Phosphinothricin N-acetyltransferase is an enzyme that inactivates the herbicide phosphinothricin by acetylating it. Here it was the target of a 78-residue helical minibinder.

Target sequence: MNSHIRLATFDDLEAIMEIYNHAILHTTAVYTYEPTHIEERRQWLAQKQREGYPVFVYESEGEVLGFATYGPFRSWPAYQYTIEHSIYVSPSARRQGVASQLLSIVIEDAKVSGYQTIVAGIDASNEGSIKLHEKMDFKHMGTLEKVGYKFERWLNLAFYQKQLKS

Starting binder sequence: GLEEIKRRIRRALEGFPEDVDDIVAVIRERYPGVAADDIRDLLNFNIRLAEAGGDFTADEIERMVDRAVMRIERLARQ

Predicted starting complex, target first:
């Protein structure tokens, strides 16, 4: 199987949009309701590039199967060494280790880039993502109850944290 | 200075044979407080990404160079 992770280009926007919209429409990975469109994703990628944050894609046999990125945890300057990540995997790529590999490269990029702390907000019902983050030595820091509402139910948001430096 | 640092990083990302330790030395002349191992780790990671990405345009390479410099400056502020 010919697979690897690379930085996204604008040629990846359609695949990125399809993965992201699946997450919006069919999962609790994104706390919003309406799917996005290609121009919004173009502006999003352009903004990531201008701000110097990576967007990684997992490509296998010429197909993009997932993407990951990170950005500021909070906008105030004292947070400048803390980032929050997002990882999304195509439903067709289930159980191929795509999320694990994307999380690993996000962690490595953040570490070599001089960040101290990486944070993940994970829907508390997402046992797979929680187990992955625990395996990667993220620590559960707390769960905010009933802070999201989607699919006619309340959603709890669990926060996980990893220190990148001692 | 900064233009030489960018040129050296660009050449490495474009796949030209560069000695990473020589690039580290040039970077440390401008940013002497940054540990050589930190710069080396950053450079090797970005070279690996460039190799995995295949054919990048000149604009894409320049954005990678600018990002690498931003990261070096972040390390220097610590």
């Amino acid at each position: 199987m010919n697979s690897h992770i690379r930085l996204a280009t604008f040629d990846d926007l359609e695949a990125i949009m399809e993965i992201y919209n699946h997450a919006i429409l069919h999962t609790t990975a994104v706390y919003t309701y309406e799917p996005t469109h290609i121009e919004e994703r173009r502006q999003w990628l352009a903004q990531k590039q201008r701000e110097g944050y990576p967007v990684f894609v997992y490509e296998s046999e010429g197909e993009v199967l997932g993407f990951a990125t990170y950005g500021p945890f909070r906008s105030w300057p004292a947070y400048q060494y803390t980032i929050e990540h997002s990882i999304y995997v195509s439903p067709s790529a289930r159980r191929q280790g795509v999320a694990s590999q994307l999380l690993s490269i996000v962690i490595e990029d953040a570490k070599v880039s001089g960040y101290q702390t990486i944070v993940a907000g994970i829907d508390a019902s997402n046992e797979g993502s929680i187990k992955l983050h625990e395996k990667m030595d993220f620590k559960h820091m707390g769960t905010l109850e009933k802070v999201g509402y989607k699919f006619e139910r309340w959603l709890n948001l669990a926060f996980y944290q990893k220190q990148l430096k001692s | 200075g900064l233009e030489e640092i960018k040129r050296r990083i660009r050449r490495a990302l474009e796949g030209f044979p560069e000695d990473v330790d020589d690039i580290v030395a040039v970077i440390r002349e401008r940013y002497p407080g940054v540990a050589a191992d930190d710069i080396r780790d950053l450079l090797n990671f970005n070279i690996r990404l460039a190799e995995a990405g295949g054919d990048f345009t000149a604009d894409e390479i320049e954005r990678m160079v600018d990002r690498a410099v931003m990261r070096i400056e972040r390390l220097a502020r610590q």

The site on the target combined nonpolar side chains (L7, F56, I105, V112), the acidic pair E108 and D109, and loops around G52, Y81 and G114. The binder faced it mainly with helices 3 and 4. All structures and binding effects described here were computed, and none was measured in an experiment. Each variant was made from, and compared with, the best design up to that point, called the working design.

## Design 1: F45R and L49F

Two nonpolar binder residues were replaced together: F45, which lay against target I105, E108, D109 and V112, and L49, which touched target L7 and F56. Predicted binding was greatly reduced. The variant could not be placed reliably on the target. A partly buried charge or crowding by the new ring might have been responsible.

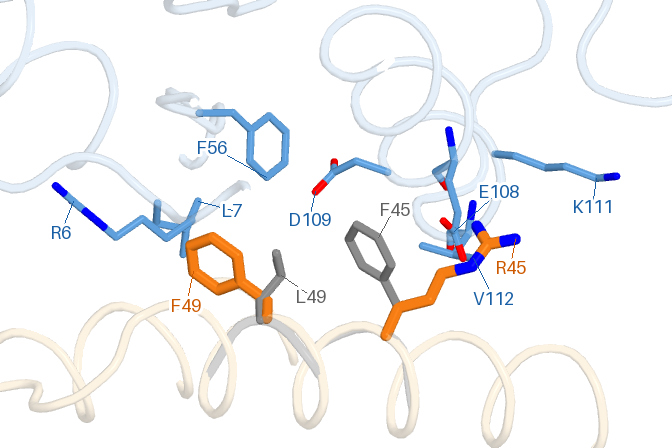
L49F and F45R overlaid on the earlier pose, with old side chains gray, new ones orange and target residues, including L7, F56, D109 and V112, blue. Throughout, dashed lines are the polar contacts of just the one model drawn; the text goes by what most predictions agree on, which may be fewer bonds.

## Design 2: F45D and R63S

Aspartate replaced binder F45 beside the target's acidic pair, and serine replaced binder R63, which hydrogen-bonded to target Q49. Computed binding went down sharply, and no dependable model of the complex emerged. Repulsion from target E108 and D109 was a plausible cause, although R63S could have contributed.

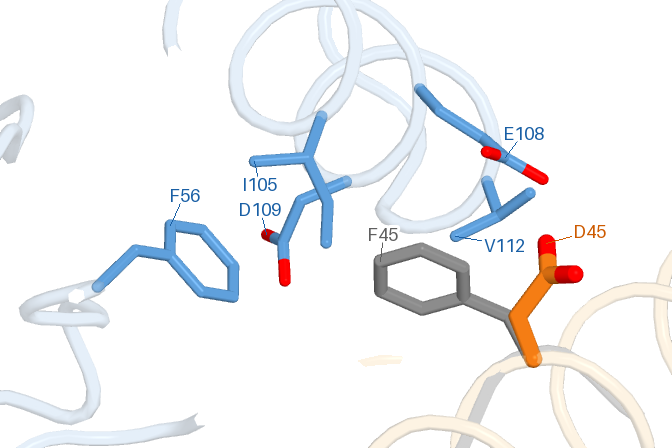
F45D overlaid on the earlier pose, beside target I105, E108, D109 and V112.

## Design 3: R63W

Binder R63, the partner of target Q49, was next changed alone to tryptophan. Predicted binding was improved, and this became the working design. W63 rested against target L7, Q49 and G52 and hydrogen-bonded to the Q49 backbone. Binder R67 gained contacts with target P54 and the G52 backbone, while binder L49 and R71 lost target L7 and Y70, respectively. An uncharged, largely nonpolar side chain probably suited this spot better than arginine.

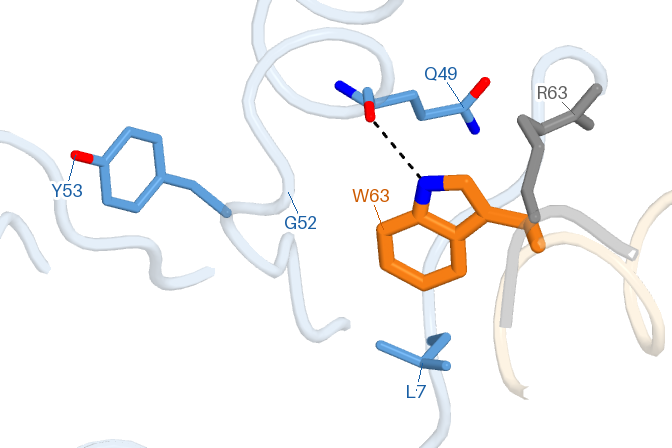
R63W with target L7, Q49, G52 and Y53.

## Design 4: A68T

Binder A68, in helix 4, had no lasting contact with the target. With threonine there, predicted binding was essentially unchanged. T68 also stayed clear of the target, which likely explained the result, although nearby contacts shifted.

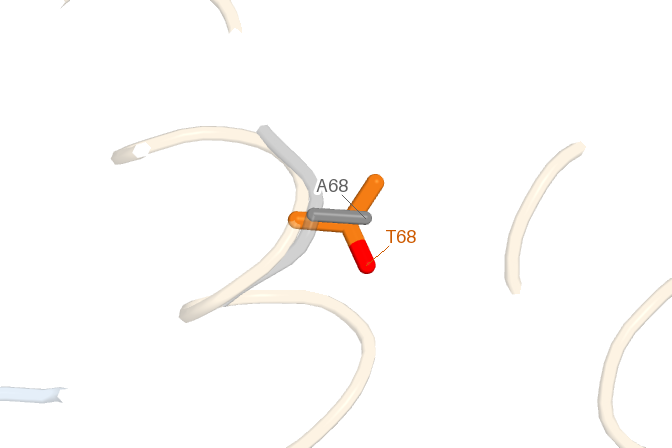
A68T, with no target residue close enough to draw.

## Design 5: M70Q

Glutamine replaced binder M70, which lay against target G52. Computed binding stayed about level. Q70 only grazed target E51 and G52, suggesting that the methionine contact had contributed little.

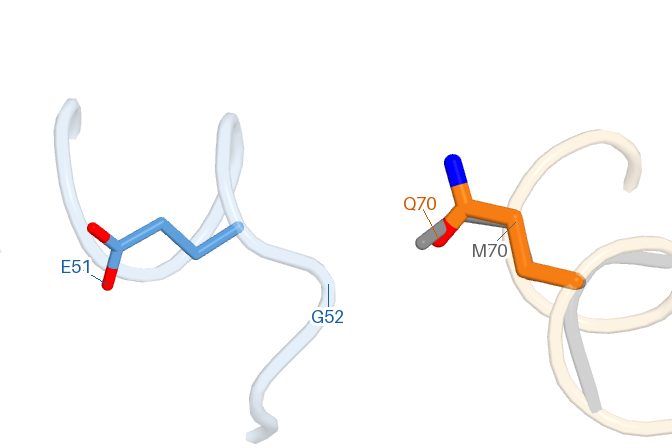
M70Q beside target E51 and G52.

## Design 6: T57S and W63V

These substitutions changed binder T57, a loop residue with no persistent target contact, and W63, which touched target L7, Q49 and G52. The result was a comparable predicted binder, and the working design kept T57 and W63. S57 made no lasting contact, V63 touched only target Q49, and binder E60 reached target T9. Unless T57S or the shifted contacts compensated, nonpolar character at position 63 seemed to matter more than the indole ring itself.

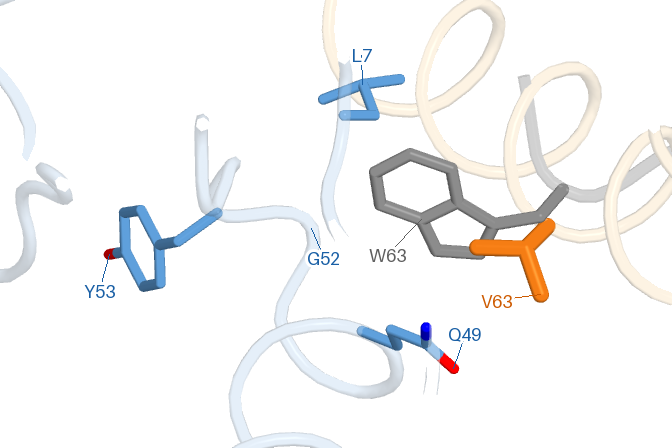
W63V with target L7, Q49, G52 and Y53.

## Design 7: D41E

Binder D41, in helix 3, only brushed target V112. Lengthening it to glutamate left predicted binding about the same. E41 settled against V112 while binder L42 lost that contact, so one interaction may simply have replaced another.

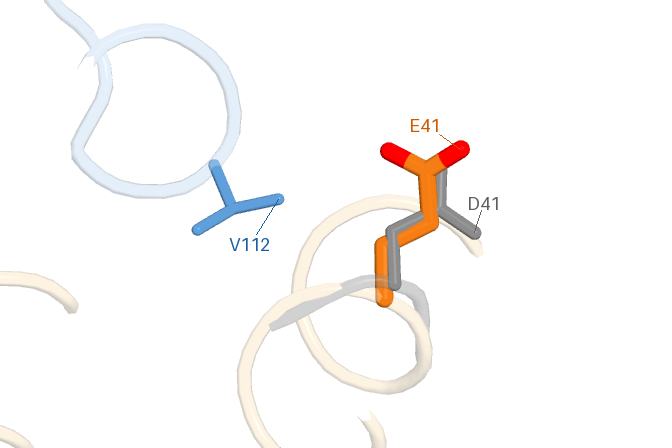
D41E next to target V112.

## Design 8: F16E

Glutamate replaced binder F16, a loop residue outside the interface. Computed binding hardly moved. E16 did not engage the target either, presumably the reason so large a chemical change had so little effect.

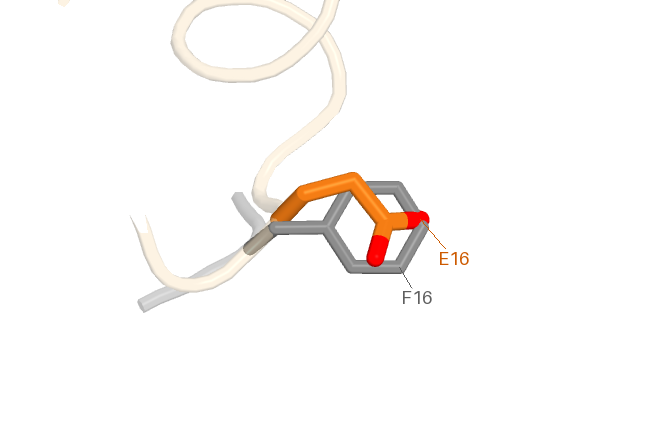
F16E, with no target residue within drawing distance.

## Design 9: L42M and F45L

In helix 3, binder L42, which touched target V112, became methionine, and F45, which spanned target I105, E108, D109 and V112, became leucine. The pair was expected to enhance affinity and joined W63 in the working design. M42 made only glancing contact with V112, and L45 kept the phenylalanine's partners except I105. Binder L49 regained target L7 and binder E60 met target T9, while W63 lost target G52. A smaller nonpolar residue at 45 may have let the helix seat better, but neither substitution was tested alone.

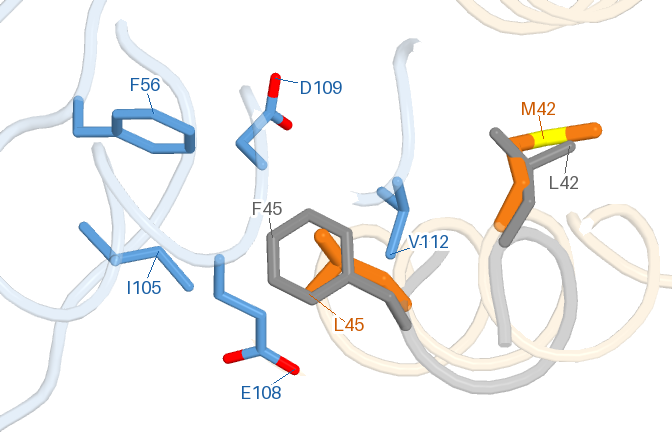
F45L and L42M with target F56, I105, E108, D109 and V112.

## Design 10: L49D

Aspartate replaced binder L49, which sat against target L7 and F56. This variant was a far poorer predicted binder, with no trustworthy bound arrangement. The likely cause was the cost of stripping water from a carboxylate to place it against a hydrophobic patch.

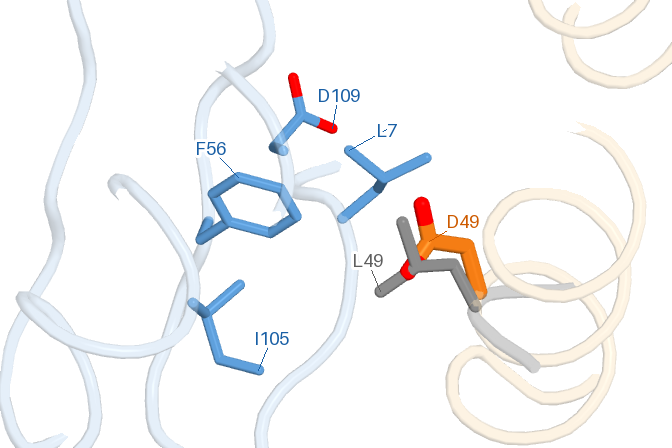
L49D overlaid on the earlier pose, near target L7, F56, I105 and D109.

## Design 11: R67K and L75M

Both substitutions fell in helix 4. Binder R67 formed a salt bridge with target D109, touched G52 and P54, and hydrogen-bonded to the G52 backbone, while binder L75 rested on target G114. Predicted binding was strongly reduced. K67 retained only packing against G52, and M75 skimmed target V112, S113 and G114. Lysine preserved the charge, so arginine's reach and branched hydrogen-bonding group may have been what mattered, though an effect of L75M could not be excluded.

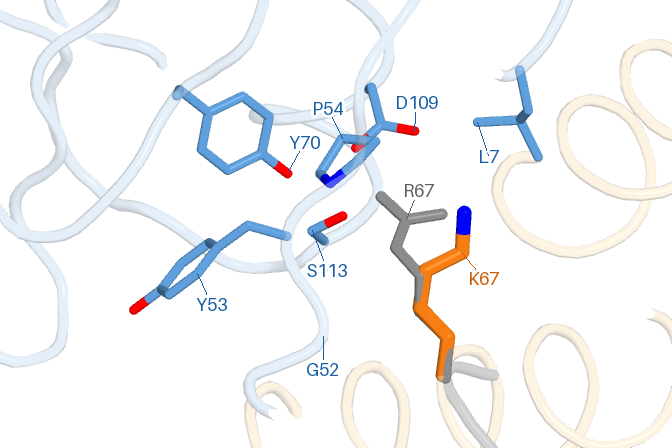
R67K among target G52, P54, Y70 and D109.

## Design 12: D41N

Binder D41, at the fringe of target V112, was changed to neutral asparagine. No appreciable change in affinity was expected. N41 was just as marginal a contact, and together with D41E this suggested that neither charge nor length mattered much here.

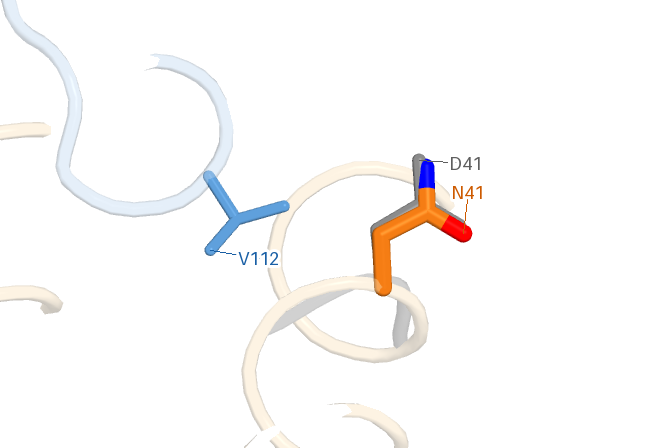
D41N next to target V112.

## Design 13: A52L and F56V

Leucine replaced binder A52, whose backbone hydrogen-bonded to target H4, and valine replaced the binder's own F56, a loop residue touching target T9. Predicted binding was effectively unchanged. L52 kept the backbone bond and added packing against H4, whereas binder V56 and E60 no longer held T9. The gain and losses may have cancelled, or each may have been minor.

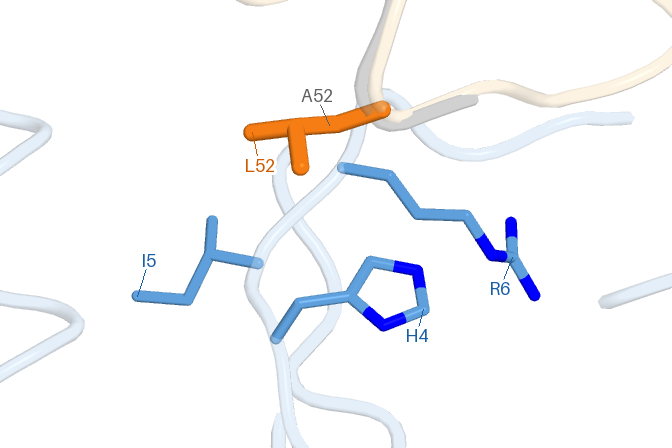
A52L beside target H4, I5 and R6.

## Design 14: Q78R

The binder's terminal Q78, which touched target Y81 and hydrogen-bonded to K165 and the G114 backbone, became arginine. Computed binding remained much the same. R78 lay against all of these residues and kept the backbone bond, but brought positive charge close to K165, perhaps offsetting the added packing.

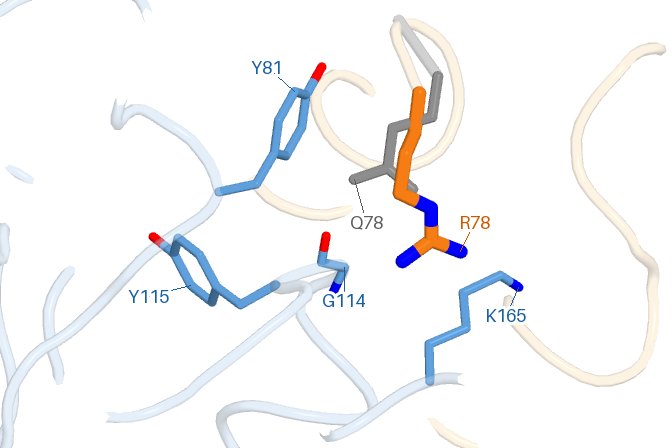
Q78R with target Y81, G114, Y115 and K165.

## Design 15: R71Q

Glutamine replaced binder R71, which in the working design formed a salt bridge with target D109 and both touched and hydrogen-bonded to target S113. Computed binding went up, and the substitution was retained. Q71 preserved the S113 interactions without the salt bridge, so the contacts alone did not explain the gain. Possibly it relieved competition with binder R67 for D109.

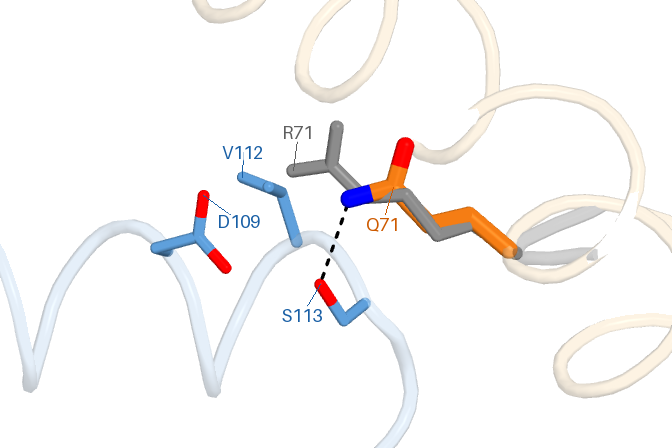
R71Q with target D109, V112 and S113.

## The resulting design and the target's preferences

Design 15 ranked best overall. It carried L42M, F45L, R63W and R71Q and was a far better predicted binder than the starting sequence.

Final binder sequence: GLEEIKRRIRRALEGFPEDVDDIVAVIRERYPGVAADDIRDMLNLNIRLAEAGGDFTADEIEWMVDRAVMQIERLARQ

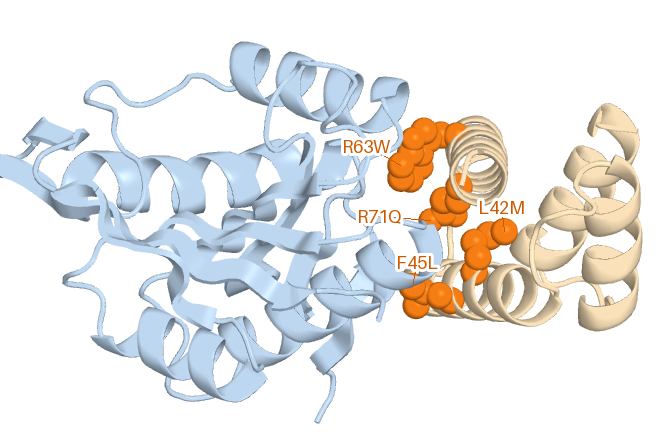
The final complex, with the target pale blue, the binder pale orange and side chains differing from the start as orange spheres.

On binder helix 3, the predictions favored leucine at 49, against target L7 and F56, and a nonpolar residue at 45, beside target E108, D109 and V112, where leucine paired with M42 did best. On helix 4, they favored a nonpolar residue at 63 near target Q49, glutamine over arginine at 71 against target S113, and retention of R67, which linked target G52 and D109, together with L75. Binder R48 paired with target E108 and binder R74 engaged target Y81 and Y115, but neither was varied. The substitutions tried at binder positions 16, 41, 52, 56, 57, 68, 70 and 78 made little predicted difference. The clearest thing to avoid was aspartate at 49. The predictions also disfavored either charge at 45 and lysine at 67, though that evidence came only from paired substitutions.